# Minibinder variants against a dioxygenase ferredoxin

The binder covers a patch where strands bearing valine, methionine and glutamate meet a glycine-rich loop, with a tryptophan and a lysine nearby. This surface belongs to the ferredoxin subunit of a naphthalene 1,2-dioxygenase system from Planctomycetota.

Target sequence: MTDWIRIAAVSDCPPGEAREFVAAGRMVALYHVDDEFYAIDGVCPHQGGPLGKGTLAGCTVTCPWHGWQYDVRTGKHCSLESLVQPTFAVKVENDEIFVDVTQERRSDVV

The binder has 90 residues and meets the target mainly through helices 2 and 3.

Starting sequence: GEYDEVIEAVLEATEGMPPDDREWFRKAMERFLELIDSFESEEEAMQIYRDVLRKRVESMGLSEEYYRERVRLFRRFLRKAFRKRRRRNQ

Computed backbone of the complex, before any changes:
Amino acid sequence: MTDWIRIAAVSDCPPGEAREFVAAGRMVALYHVDDEFYAIDGVCPHQGGPLGKGTLAGCTVTCPWHGWQYDVRTGKHCSLESLVQPTFAVKVENDEIFVDVTQERRSDVV
Amino acid sequence: GEYDEVIEAVLEATEGMPPDDREWFRKAMERFLELIDSFESEEEAMQIYRDVLRKRVESMGLSEEYYRERVRLFRRFLRKAFRKRRRRNQ
């Protein structure tokens, strides 16, 4: 099952930046890293902080509320091995960014 | 900004809260007001807020009574924001 929702134009999320969007009842954090876009659940498990307003250093986002850090490609917390944010499928068509929150993945689902 | 009166009302209504709790509530309201045009409905916004608040409740060991009270309080102010959005869009 797929449900692609347009969330932004490519120009809305410049390289090295993070953005926060709403899609299908979910908060989505979008990241532009190395000419790719990544999307994760934007609600930090530590007190609900806004991961989409975080700062990027390479592929690592730092939540602005309490400084927890995640790899945006995988959703994995940088120190807590069992803590993984769901990630979402992303595609770009005609300079528009789409996310599918129904295609979520957690790295511990194997 | 456009929703400053909502934030002012939140600050007034939460004056008696512990400072950390008041600050968290205010930051959450500001976040949702920044996204106000992105929500399809008030209920979608409340669905997301419940998830956000649940993270805090679980992390801080807060009670279910606290959760229910804060959901009710947030909805009161969020509703004001949605009424303003509707008038602006008419």
């Amino acid at each position: 099952m797929t449900d692609w929702i347009r969330i932004a134009a490519v120009s809305d999320c410049p390289p090295g930046e993070a953005r926060e969007f709403v899609a299908a009842g979910r908060m989505v954090a979008l990241y532009h890293v190395d000419d790719e876009f990544y999307a994760i659940d934007g609600v930090c498990p530590h007190q609900g902080g806004p991961l989409g307003k975080g700062t990027l250093a390479g592929c690592t986002v730092t939540c602005p509320w309490h400084g927890w850090q995640y790899d945006v490609r995988t959703g994995k917390h940088c120190s807590l091995e069992s803590l993984v944010q769901p990630t979402f499928a992303v595609k770009v068509e005609n300079d528009e960014i789409f996310v599918d929150v129904t295609q979520e993945r957690r790295s511990d689902v194997v | 900004g456009e929703y400053d009166e909502v934030i002012e009302a939140v600050l007034e209504a939460t004056e008696g809260m512990p400072p950390d709790d008041r600050e968290w509530f205010r930051k959450a309201m500001e976040r949702f007001l920044e996204l106000i045009d992105s929500f399809e409905s008030e209920e979608e916004a409340m669905q997301i807020y419940r998830d956000v608040l649940r993270k805090r409740v679980e992390s801080m060991g807060l009670s279910e009574e606290y959760y229910r009270e804060r959901v009710r309080l947030f909805r009161r102010f969020l509703r004001k924001a949605f009424r303003k959005r509707r008038r602006r869009n008419q």

All structures and outcomes here are model predictions, and experiments might show something different. Each variant is made from, and compared with, the best design so far, called the working design. Mutations are always in the binder.

## E58R

Binder E58, in helix 3, has no steady contact with the target. With arginine here the variant ranks higher and becomes the working design.

R58 finds no lasting partner either, although binder R31 now rests against target M27. The contacts do not clearly explain the gain.

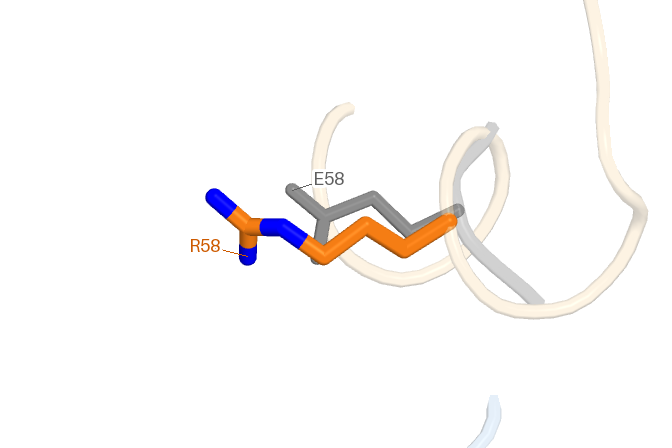
E58R, with the old side chain gray and the new one orange; target residues, blue in close-ups, are too distant to appear here. These views use one predicted model apiece and draw its polar contacts as dashes; the description keeps to bonds found in a majority of the models.

## R31H and F39Y

Binder R31, in helix 2, forms a salt bridge with target E20, lies against M27 and P50, and hydrogen-bonds to the backbone of G42 and G48. Binder F39, in the following loop, touches target V22. The modelled interaction gets stronger, and both mutations are carried forward.

H31 hydrogen-bonds to target E20 and stays against M27 and P50, giving up the backbone bonds. Y39 still meets target V22, and binder Q47 gains a hydrogen bond to the backbone of target G25. A compact ring may suit position 31, but this variant cannot separate the two mutations.

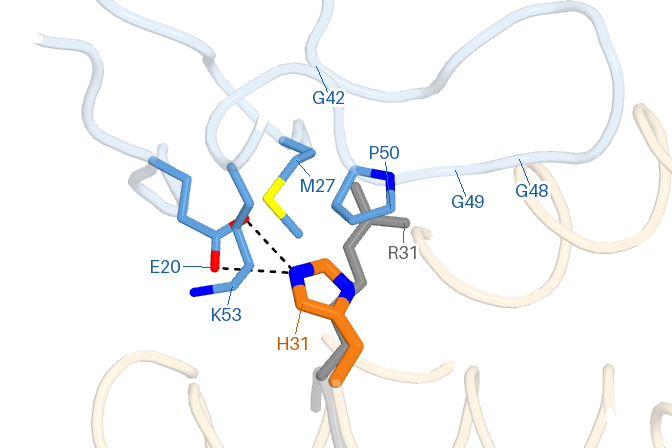
R31H among target E20, M27, G42, G48 and P50.

## E34Q

Binder E34, in helix 2, pairs with target K53 but also sits near the like charge of target E20. Substituting glutamine leaves the ranking about the same, so E34 stays.

Q34 only grazes target K53. Removing the charge probably removes an attraction and a repulsion that roughly cancel.

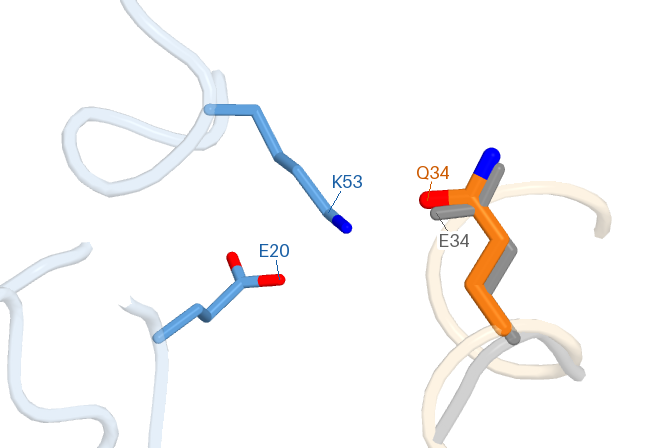
E34Q with target E20 and K53.

## A28Y and V52E

Binder A28, in helix 2, lightly brushes target W65, while binder V52, in helix 3, sits against target V43 and G48. The variant ranks far lower and is dropped.

The complex can no longer be predicted with confidence, so there are no new contacts to interpret. Tyrosine may be too bulky for the alanine's space, or glutamate may bury a charge against a nonpolar surface. Either or both could be responsible.

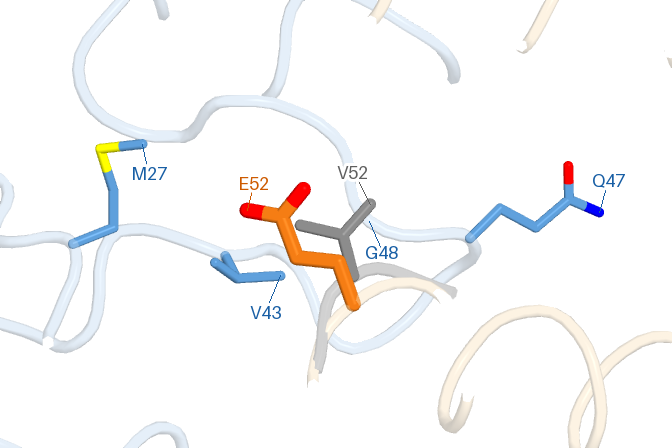
V52E with target M27, V43, Q47 and G48.

## H31L

Leucine replaces binder H31, which hydrogen-bonds to target E20 and touches M27 and P50. The modelled interaction hardly changes, and the working design keeps histidine.

L31 retains only the contact with target P50, while binder R56 settles against target Q47. The hydrogen bond at position 31 seems dispensable in this setting, perhaps because leucine is easier to take out of water.

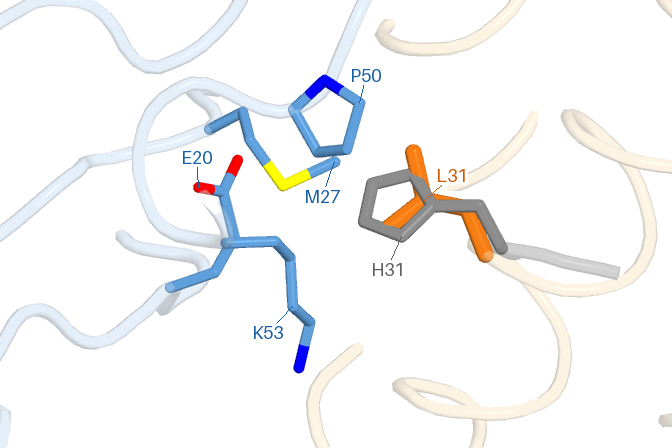
H31L beside target E20, M27, P50 and K53.

## L35M

Binder L35, in helix 2, lies against target E20 and M27. The methionine variant ranks about level with the working design and is not adopted.

M35 keeps those neighbors and also reaches target F21. Both nonpolar side chains appear to fill this space adequately, and the added contact brings no evident benefit.

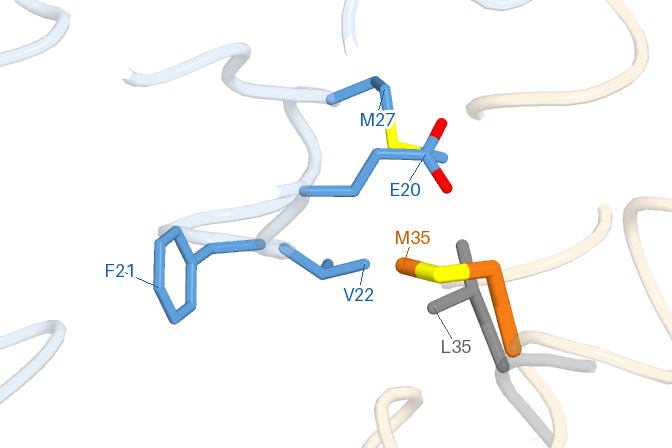
L35M with target E20, F21, V22 and M27.

## R56M

Binder R56, in helix 3, hydrogen-bonds to target Q47. Changing it to methionine makes little difference to the ranking, and arginine remains.

M56 scarcely reaches target Q47, but binder S59 now hydrogen-bonds to that residue, and binder E44 bonds to the backbone of target A24. These gains may offset the lost bond and the reduced packing by binder K55 and M60.

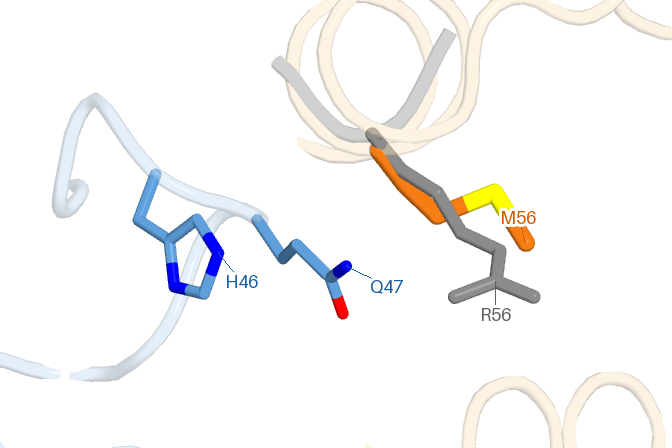
R56M near target H46 and Q47.

## M60A

Alanine shortens binder M60, a helix 3 residue that leans on target Q47. The modelled interaction is essentially unchanged, as is the working design.

A60 makes no steady contact with the target, which suggests that the methionine's contact contributes little.

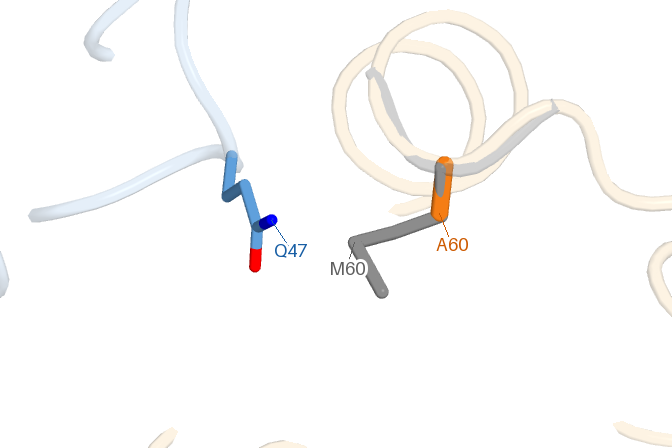
M60A with target Q47.

## H31R

This mutation restores the starting arginine in place of binder H31, which contacts target E20, M27 and P50. Binder Y39 stays. The variant ranks lower, so histidine is kept.

R31 regains its salt bridge with target E20 and its bonds to the backbone of G42 and G48. However, binder E44 loses target V22, and binder Q47 loses target G25. Accommodating the long arginine may shift helix 3 away from that edge. With position 31 isolated, histidine is preferred despite arginine's richer polar contacts.

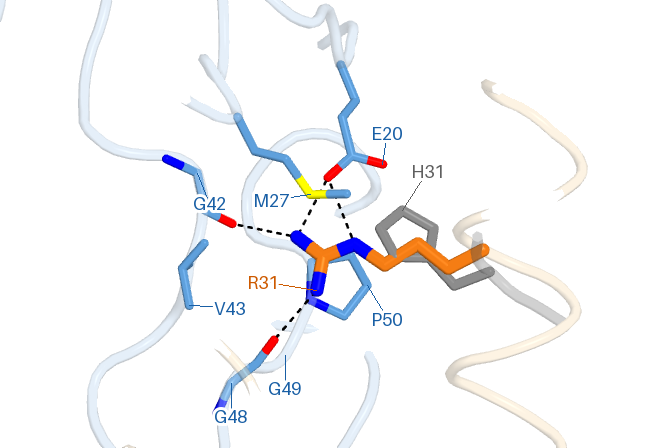
H31R among target E20, M27, G42, G48 and P50.

## I48E and R56T

Binder I48, in helix 3, nestles among target V22, G25, R26 and M27, and binder R56 hydrogen-bonds to target Q47. With both replaced, the modelled interaction gets much weaker, and neither mutation is kept.

E48 touches target R26 and M27 and bonds to the M27 backbone, but no longer covers V22 or G25. Binder E44 also loses its packing on target V22 and its bond to G25, while T56 rests on target Q47. A charge on the nonpolar patch is a plausible cause, though R56T may share in the loss.

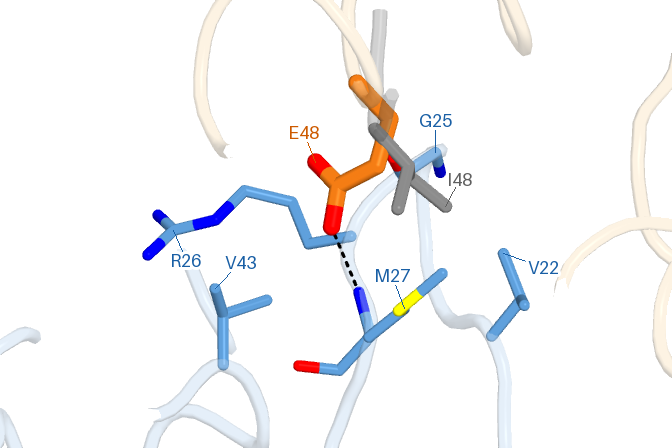
I48E with target V22, G25, R26, M27 and V43.

## H31N and E44T

Binder H31 contacts target E20, M27 and P50. Binder E44, early in helix 3, touches target V22 and hydrogen-bonds to the G25 backbone. This pair ranks lower and is set aside.

N31 keeps only target P50, T44 just skims target V22 and G25, and binder Q47 lets go of G25 as well. The smaller side chains probably loosen both areas, but their separate costs are unknown.

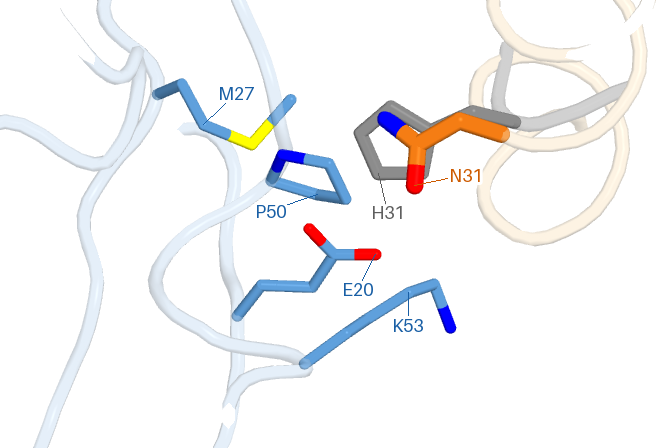
H31N beside target E20, M27, P50 and K53.

## Y39M and V52H

Binder Y39 rests on target V22, and binder V52 on target V43 and G48. Together the mutations weaken the modelled interaction, so the working design stands.

M39 still touches target V22, and H52 touches target V43 while hydrogen-bonding to the G48 backbone. Elsewhere, binder S38, I48 and S59 lose target V22, R26 and H46, respectively. The larger histidine may push the surfaces apart, although losing the tyrosine ring could also matter.

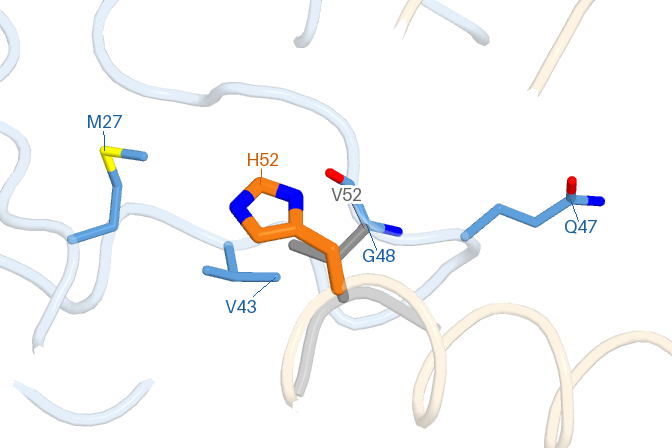
V52H with target M27, V43, Q47 and G48.

## Q47R

The binder's own Q47, in helix 3, lies against target G25 and hydrogen-bonds to its backbone. Arginine ranks about the same and is not carried forward.

R47 makes only glancing contact with target A24 and G25, so the glutamine's bond appears to be worth little by itself.

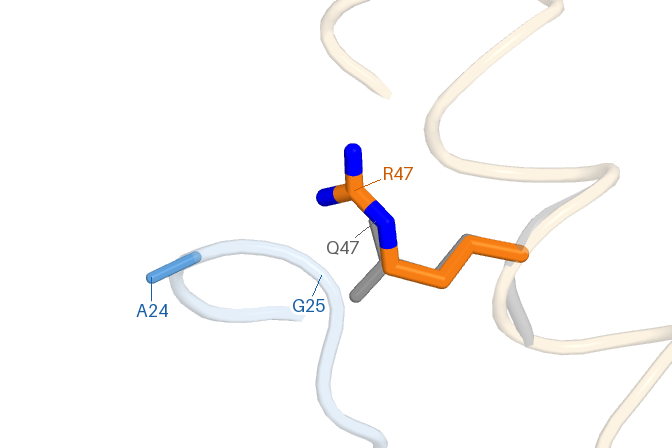
Binder Q47R near target A24 and G25.

## E34D

Aspartate shortens binder E34, which bridges to target K53 and lies close to target E20. There is no appreciable change in the modelled interaction, and glutamate stays.

D34 keeps the salt bridge and avoids the close approach to target E20, while binder H31 gains contact with target K53. These changes look favorable, so the contacts do not explain the level result.

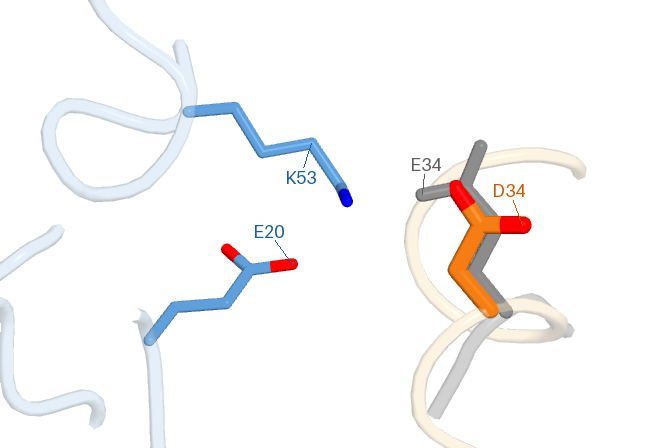
E34D with target E20 and K53.

## H31L and R56S

Both replaced binder residues make hydrogen bonds, H31 to target E20 and R56 to target Q47. H31 also touches target M27 and P50. The combination ranks far below the working design and is discarded.

L31 meets only target P50, and S56 hardly reaches target Q47. Binder K55 loses target G48, though binder S59 gains a bond to target Q47. Since H31L alone is neutral, the loss points to serine or to the pairing. Position 56 may need a long side chain, as methionine is tolerated, or the interface may withstand loosening at either site but not both.

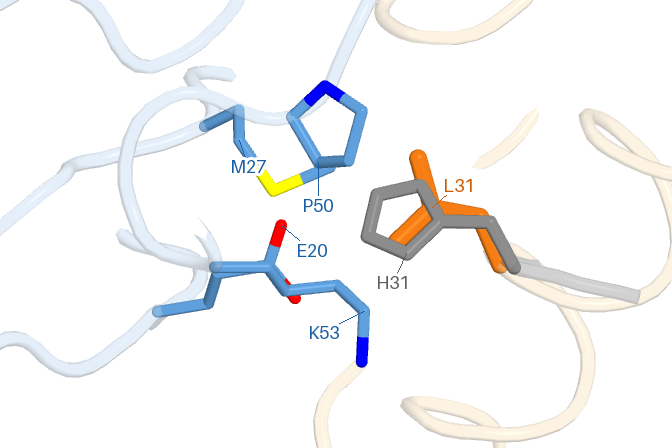
H31L, in the variant with R56S, beside target E20, M27, P50 and K53.

## W24I

Binder W24, in helix 2, lies against target W65 and hydrogen-bonds to the backbone of target Q47. Isoleucine makes the modelled interaction weaker, so tryptophan is retained.

I24 has no steady target contact, and binder K27 also loses target W65. Isoleucine lacks both the reach of the indole ring and its hydrogen-bond donor, which likely accounts for the drop.

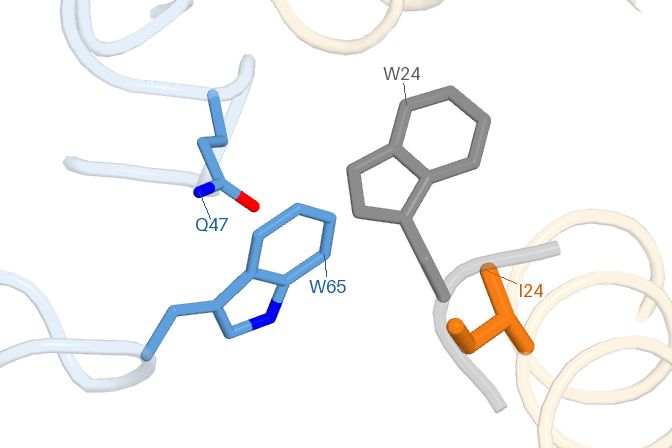
W24I with target Q47 and W65.

## M60L

Leucine takes the place of binder M60, which touches target Q47. The ranking holds about steady, and methionine stays.

L60 makes only faint contact with target Q47. As with alanine, the result suggests that little depends on this side chain.

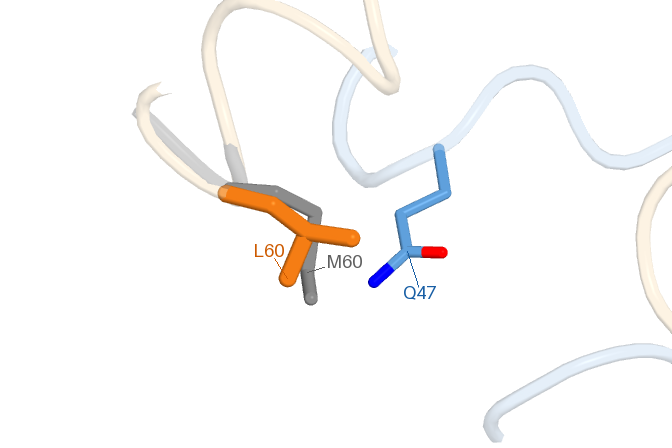
M60L with target Q47.

## H31W

Tryptophan puts a larger ring in place of binder H31, which bonds to target E20 and rests on M27 and P50. This variant ranks higher and becomes the working design.

W31 preserves the hydrogen bond to target E20 and the contacts with M27 and P50, and extends to G49 and W65. Binder S59 loses target H46. The indole probably helps by covering more surface while still offering an NH to the glutamate.

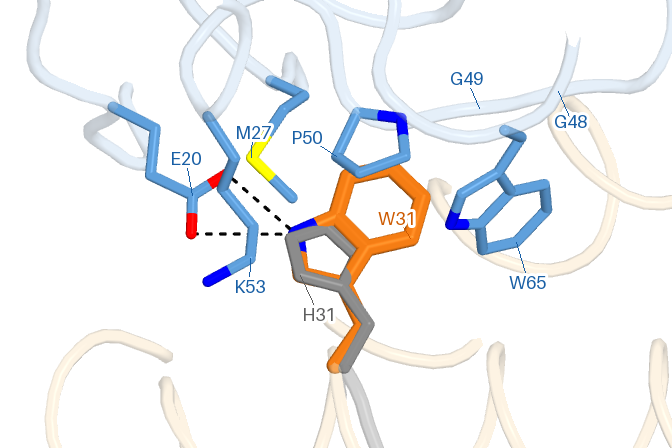
H31W among target E20, M27, G49, P50 and W65.

## The final design: R31W, F39Y and E58R

The H31W variant is the best overall. It ranks far higher than the start, and its interface is predicted with confidence.

Final sequence: GEYDEVIEAVLEATEGMPPDDREWFRKAMEWFLELIDSYESEEEAMQIYRDVLRKRVRSMGLSEEYYRERVRLFRRFLRKAFRKRRRRNQ

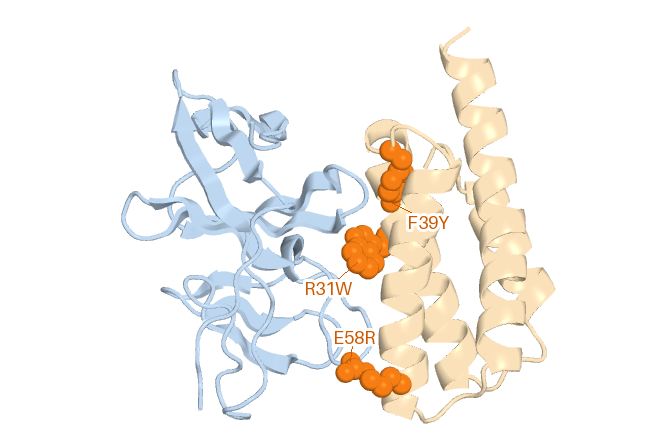
The final complex, with the target pale blue, the binder pale orange and the side chains that differ from the start as orange spheres.

## What this target wants from a binder

On binder helix 2, the predictions favor aromatic side chains that also donate a hydrogen bond. W24 joins target W65 to the Q47 backbone, and W31 covers target M27, G49, P50 and W65 while bonding to E20. At position 31, tryptophan leads, histidine and leucine are about level, and arginine trails.

On helix 3, they favor keeping nonpolar I48 and V52 over target V22, M27 and V43, with binder E44 reaching the backbone of target G25 and a long side chain at position 56. This evidence is less direct, because the losses at these positions all come from paired mutations. Binder R58 is favored without a clear structural reason, and Y39 is never tested alone. Binder positions 34, 35, 47 and 60 tolerate the substitutions tried.

The predictions argue against isoleucine at binder position 24, against pairing L31 with S56 and, tentatively, against charged or larger polar residues at 48 and 52. Overall, they favor close nonpolar and aromatic coverage of this patch, with hydrogen bonds that fit without disturbing the neighboring contacts.